A glutamate on a helix of the target, an HPt domain-containing protein from Paenibacillus, offered a polar foothold beside a patch of aromatic and aliphatic side chains. The binder was a nanobody (VHH) that met this surface mainly through its CDR2 and CDR3 loops. All structures and binding effects described here were predicted by a model, and experiments might show otherwise.

Target sequence: MDQTPIKVWVDEDIAELIPGYMERRRVDLVMISEALQVEDFEKIMVIGHSMKGSGGGYGFPFISEIGRELEGHVVLKNAEGIILCRDLLEYYIRHLDILVKPSER

Starting nanobody: EVQLVESGGGLVQPGGSLTLSCAASGFSVSNYNMAWYRQAPGKKRELVAGIFRDGVIINMDSVKGRFTISRDNAKNSVYLQMNSLRAEDTAVYYCARSSSMINLLRGEADSWGQGTLVTVSS

Predicted complex (target, then binder):
Amino acid sequence: MDQTPIKVWVDEDIAELIPGYMERRRVDLVMISEALQVEDFEKIMVIGHSMKGSGGGYGFPFISEIGRELEGHVVLKNAEGIILCRDLLEYYIRHLDILVKPSER
Amino acid sequence: EVQLVESGGGLVQPGGSLTLSCAASGFSVSNYNMAWYRQAPGKKRELVAGIFRDGVIINMDSVKGRFTISRDNAKNSVYLQMNSLRAEDTAVYYCARSSSMINLLRGEADSWGQGTLVTVSS
């Protein structure tokens, strides 16, 4: 995949939280892979649930959608689907170009 | 009735350009993940480029920098701008939609067009 940036505008009020949020998502990539190796689907489910619940609020609805699909694949114990979700998350994070907008308050 | 109708294929010389169009009916392109696939003779169908419902675009490495997918919600259409065409780009190109991001990546889209032939030959 090429290096075309995915531009996302985030609220200035939360901009300082974004690096930490993204670092948690990078840790998720490793944790999903490790949990899948030992078939710890419950751990992957927790990760999926966290992504689904947090993405939209931080300005990343794409992360919430990945989390939702990841949960579905975990229910089915579909390793291929889990790997594809992880790969899509990695692609998204790698290509993000985060821009800050003034608060709408 | 869901329909996807591709057009714009044809014969072009190496280095040339083509724009493929996919006119959709029976649904709104903004509500689905949309993609272009291609299938060369004797090869399996492969993803070329996708645009997810939220607007995120992916391009496969084989076409990066040369092909651009876009969406026009007002015309309910999806496009593939193809530049710097090469002989290996010769294939039937298919427009597809999916409600699932992962199924689109797997080549298991919900609906497919009939395809449009692109031939790159000197």

That glutamate, E69, formed hydrogen bonds with the binder's S100 and with the backbone of its M101 and I102, all in CDR3. Alongside, CDR2 covered the target's F62, Y91 and Y92. Each candidate was made from the working design, meaning the best one so far, and was compared with it. All swaps were in the binder.

## Candidate 1: position 102

The swap of I to L at position 102 was expected to weaken the complex greatly. The isoleucine had rested against the target's H73, L84 and C85 while its backbone bonded to E69, but the leucine variant could not be placed reliably. Since the two side chains match in size and are similarly hydrophobic, shape was the likely issue: isoleucine branches at the beta carbon, next to the backbone, and leucine one carbon farther out.

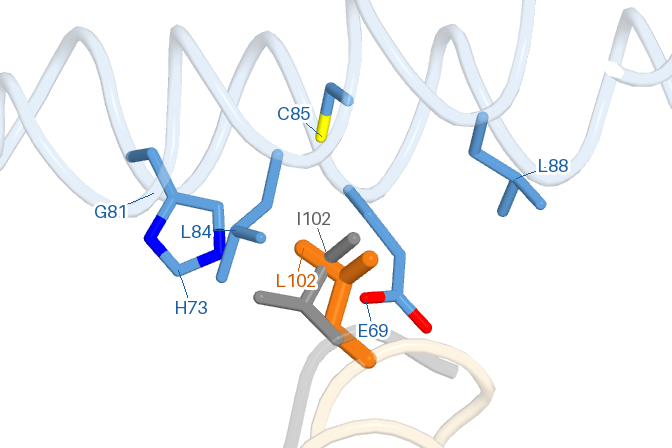
The swap of I to L at position 102, with the old side chain in gray, the new one in orange, and target residues E69, H73, G81, L84, C85 and L88 in blue. These views use one predicted model apiece and draw its polar contacts as dashes; the text follows the consensus of the predictions, so the two can differ.

## Candidate 2: position 52

In the presence of F to W at position 52, predicted binding appeared sharply diminished. This CDR2 phenylalanine had lain against the target's F62 and L88, and with tryptophan no dependable arrangement emerged. The swap preserved aromatic character, so the larger double ring may simply have exceeded the space available.

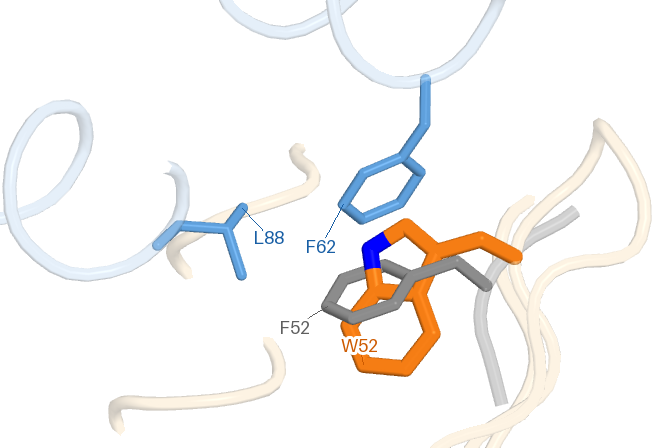
The swap of F to W at position 52, beside target residues F62 and L88.

## Candidate 3: position 53

Swapping R to T at position 53 left the nanobody a much weaker binder in the model. The CDR2 arginine had formed a salt bridge with the target's E65, despite lying near the like charge of its R68. Threonine is short and neutral, and the loss of reach or charge may have mattered, although the variant's placement was too uncertain to tell.

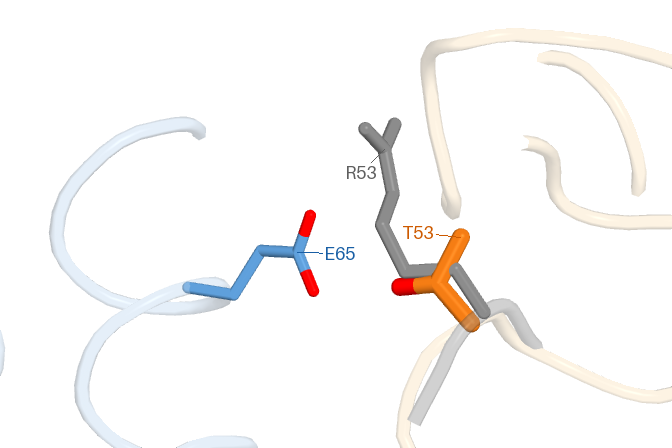
The swap of R to T at position 53, overlaid on the earlier design's pose, with target residue E65.

## Candidate 4: position 58

The computed effect of I to Y at position 58 on binding was favorable. Both the old and the new CDR2 side chain leaned on the target's Y91, so the partner stayed the same. A tyrosine ring plausibly offered that aromatic neighbor a broader, flatter surface than isoleucine had. This candidate became the working design.

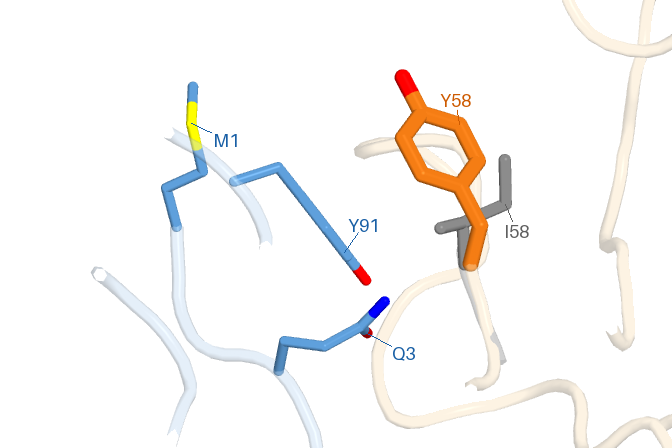
The swap of I to Y at position 58, with target residues M1, Q3 and Y91.

## Candidate 5: positions 54 and 102

Following D to R at position 54 and I to N at position 102, the target was predicted to be bound far less well than by the working design. The binder's D54 had touched the target's F62, and its I102 had fitted against the target's E69, H73, L84 and C85. No trustworthy picture of the new contacts was obtained. A long cation beside the aromatic patch could have been responsible, as could a polar amide in place of the beta-branched isoleucine.

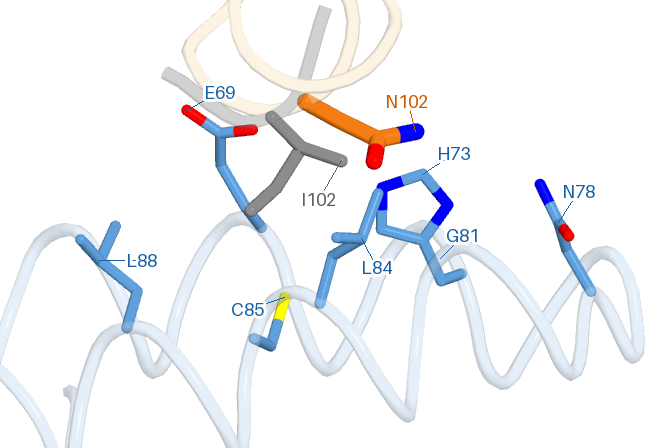
The swap of I to N at position 102, overlaid on the earlier design's pose, with target residues including E69, H73, L84 and C85.

## Candidate 6: position 101

Swapping M to F at position 101 yielded a binder modelled to grip the target much less firmly than the working design did. The methionine had nestled among the target's F62, E65, I66, E69 and L88, with its backbone bonded to E69. The phenylalanine variant found no convincing fit. A flexible, unbranched chain can bend to follow the gaps between helical side chains, which a rigid ring probably could not do here.

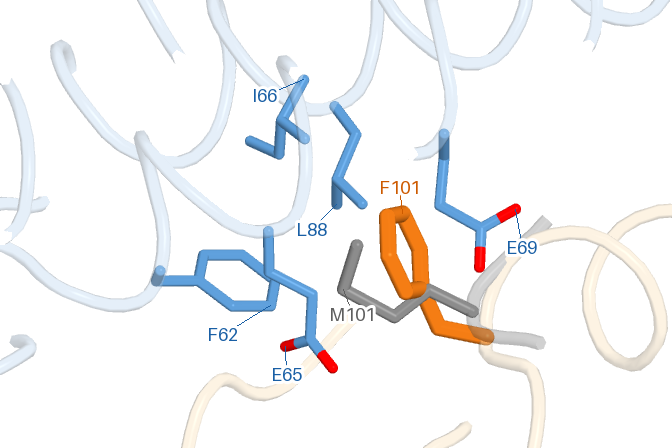
The swap of M to F at position 101, among target residues F62, E65, I66, E69 and L88.

## Candidate 7: position 52

The swap of F to V at position 52 was expected to destabilize the complex severely. Where phenylalanine had spanned the target's F62 and L88, valine left the binding geometry unresolved, perhaps because it was too short to reach both. Together with the tryptophan result, this suggested that the spot called for a particular size and shape as well as hydrophobicity.

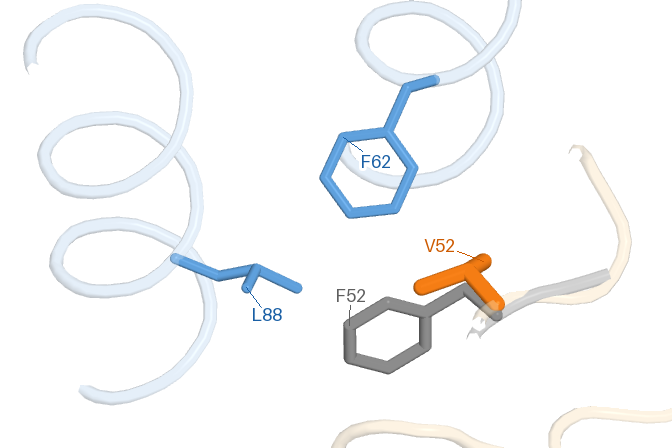
The swap of F to V at position 52, overlaid on the earlier design's pose, with target residues F62 and L88.

## Candidate 8: positions 56 and 101

With V to R at position 56 and M to W at position 101 present, computed binding appeared greatly reduced. The binder's V56 had occupied a hydrophobic spot formed by the target's I6, F62 and Y92, where a charge would presumably be costly to bury. Tryptophan brought a still larger ring to the methionine's place by the target's I66 and L88. The model settled on no reliable complex, and the two effects could not be separated.

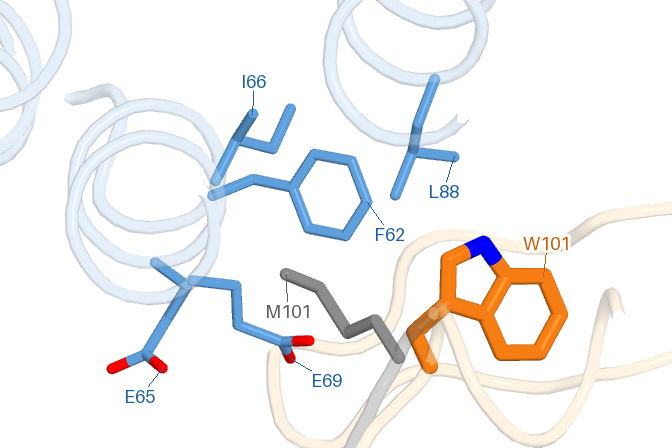
The swap of M to W at position 101, overlaid on the earlier design's pose, with target residues F62, E65, I66, E69 and L88.

## Candidate 9: positions 59 and 100

Together, N to L at position 59 and S to K at position 100 left the nanobody a weaker predicted binder. The asparagine had hydrogen-bonded to the target's Q3, whereas leucine, whose side chain cannot do so, lay against the neighboring T4. Lysine gave up the serine's hydrogen bond to the target's E69 and only grazed that residue, and the binder's I102 also lost its packing there. Placing a positive charge near the glutamate had thus produced no salt bridge, though either swap may have caused the decline.

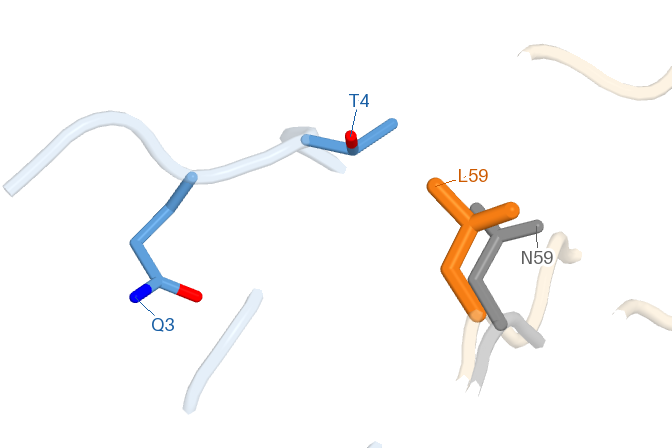
The swap of N to L at position 59, with target residues Q3 and T4.

## Candidate 10: positions 59 and 101

The modelled effect of N to Y at position 59 with M to H at position 101 was strongly detrimental. These swaps replaced the asparagine bonded to the target's Q3 and the methionine lodged by its F62, I66 and L88, and the resulting contacts could not be established. Histidine was another ring at position 101, in keeping with a preference for a flexible chain, but the tyrosine may have contributed.

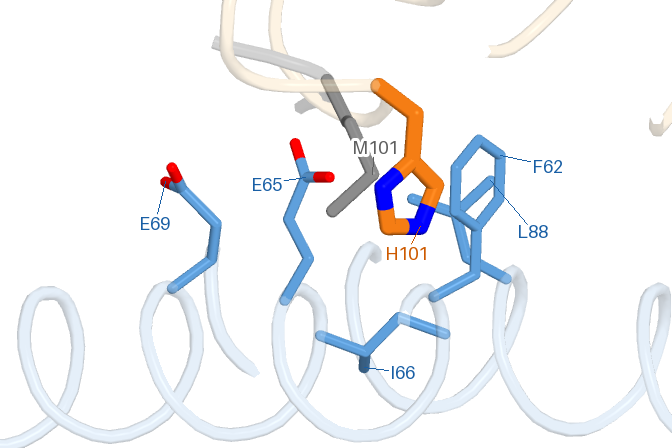
The swap of M to H at position 101, among target residues F62, E65, I66, E69 and L88.

## Candidate 11: positions 100 and 105

After S to H at position 100 and L to R at position 105, the target was expected to be held far more weakly than by the working design. The serine had bonded to the target's E69, and the leucine had made a nonpolar contact with its L88. The variant had no well-defined position on the target. Added bulk by the glutamate and added charge against a hydrophobic surface were both plausible causes.

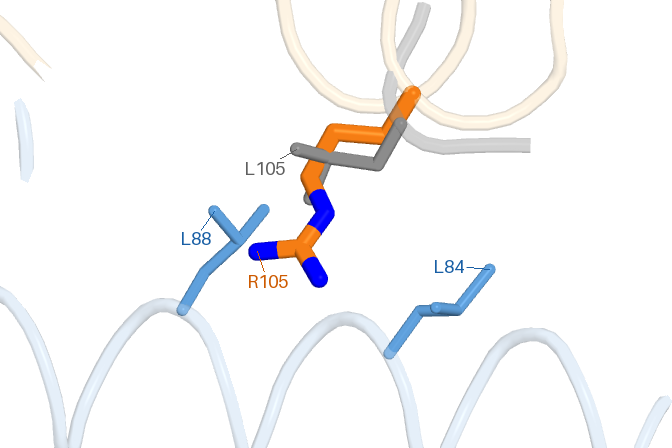
The swap of L to R at position 105, with target residues L84 and L88.

## Candidate 12: position 100

On its own, S to H at position 100 yielded a binder predicted to grip less firmly than the working design. Histidine merely brushed the target's E69, without the serine's hydrogen bond, and the salt bridge from the binder's R106 to the target's E80 disappeared. As with lysine, a larger side chain seemed unable to reproduce the serine's close geometry. The loss was milder than in the preceding candidate, implying that arginine at position 105 had added harm there.

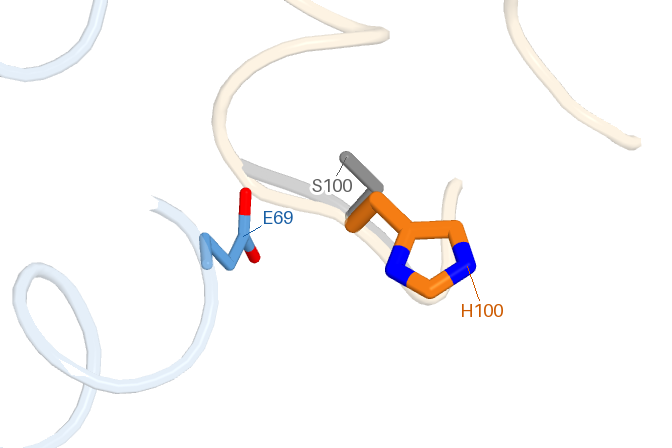
The swap of S to H at position 100, beside target residue E69.

## Candidate 13: position 54

The swap of D to S at position 54 was expected to strengthen the complex. Aspartate had pressed against the target's F62, while the smaller serine made only glancing contact with that residue and the nearby E65. No new bond appeared, and the contacts alone did not explain the gain. The serine joined Y58 in the working design.

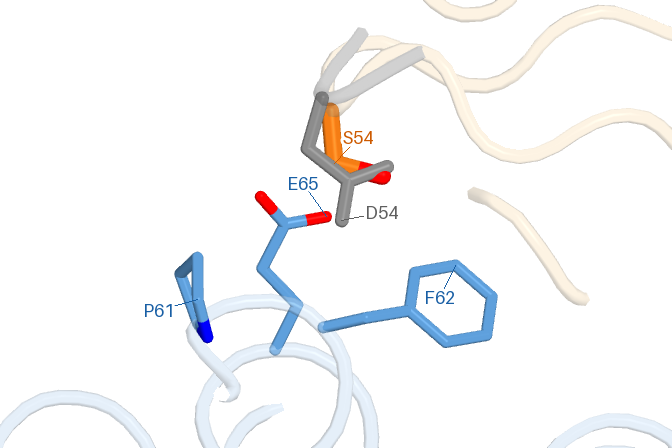
The swap of D to S at position 54, with target residues P61, F62 and E65.

## Candidate 14: positions 53 and 105

In the presence of R to L at position 53 and L to R at position 105, modelled binding appeared much diminished. The first swap removed the arginine that had paired with the target's E65, and the second put a charge where leucine had met the target's L88. No credible docking remained. Net charge was unchanged, which suggested that the placement of charged and nonpolar groups mattered more than their sum.

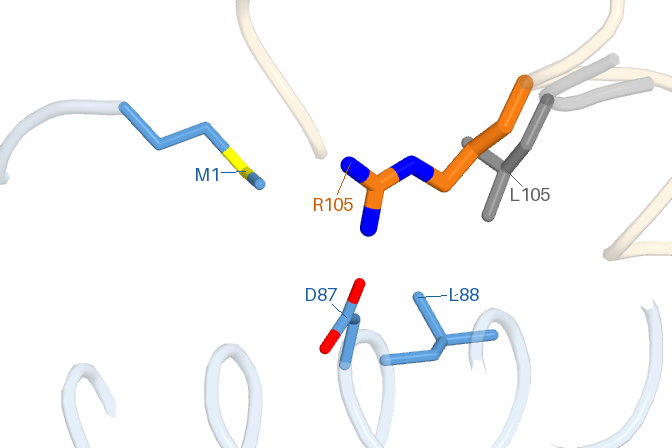
The swap of L to R at position 105, with target residues M1, D87 and L88.

## Candidate 15: positions 53 and 58

Combining R to P at position 53 with Y to F at position 58 left a far weaker binder by prediction. The old residues had engaged the target's E65 and Y91, respectively, and the new ones could not be located with confidence. Proline was the likelier cause, since it removes the charge and constrains the backbone, whereas phenylalanine keeps the ring. Neither swap was tested alone, however.

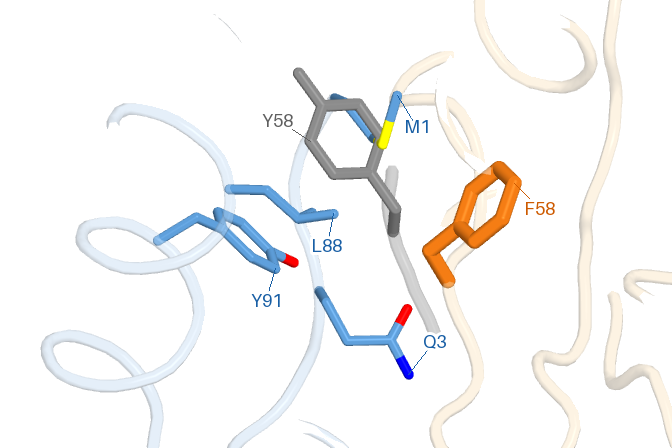
The swap of Y to F at position 58, with target residues M1, Q3, L88 and Y91.

## Candidate 16: positions 54 and 102

The predicted effect of S to E at position 54 with I to T at position 102 was favorable. Threonine kept the backbone bond to the target's E69 and the packing against its H73, L84 and C85, and added hydrogen bonds to E69 and H73. Unlike leucine and asparagine, it shares the beta branch of isoleucine, so it may have preserved the fit while supplying a hydroxyl.

Glutamate made fuller contact with the target's F62 than serine had, although it lay near the like charge of the target's E65. The binder's L105 also gained contact with the target's L84. Both swaps were carried forward, and neither could be credited alone.

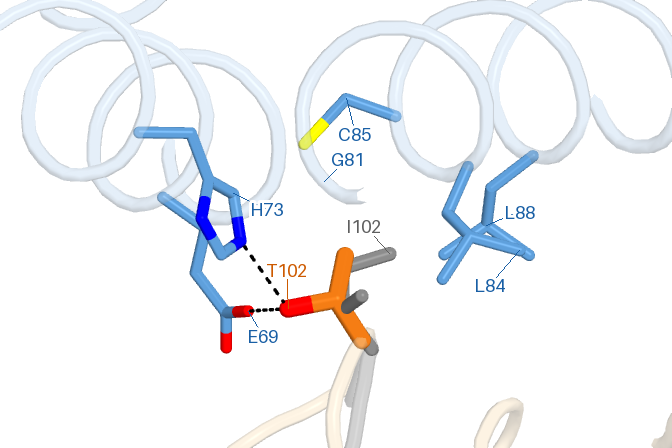
The swap of I to T at position 102, with target residues E69, H73, G81, L84, C85 and L88.

## The resulting design and its site

The best design overall carried D to E at position 54, I to Y at position 58 and I to T at position 102. It ranked far above the start in predicted binding, and its interface was modelled with confidence.

Final nanobody: EVQLVESGGGLVQPGGSLTLSCAASGFSVSNYNMAWYRQAPGKKRELVAGIFREGVIYNMDSVKGRFTISRDNAKNSVYLQMNSLRAEDTAVYYCARSSSMTNLLRGEADSWGQGTLVTVSS

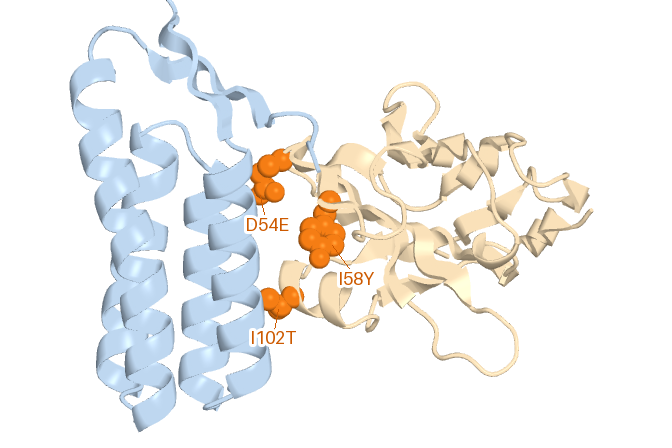
The whole final complex, with the target in pale blue, the binder in pale orange, and the side chains that differ from the start as orange spheres.

In CDR3, the predictions favored a close fit around the target's E69: a small hydrogen-bonding serine at position 100, a flexible methionine at 101 and a beta-branched residue at 102, where threonine could also bond to the target's H73. The binder's L105 covered the target's L84 and L88, and its R106, never varied, paired with the target's E80.

In CDR2, they favored phenylalanine at position 52 against the target's F62 and L88, and tyrosine at 58 against its Y91, with a nonpolar valine retained at 56. Arginine remained the preferred residue at 53, although its salt bridge to the target's E65 was absent from the final model and may not have been the whole reason. Position 54 was more permissive and followed no simple charge rule.

The predictions argued against resizing the binder's F52, enlarging its S100, or placing a ring at 101 or leucine at 102. On the less direct evidence of paired swaps, they also argued against arginine at 56 or 105, where the binder met the target's hydrophobic surface.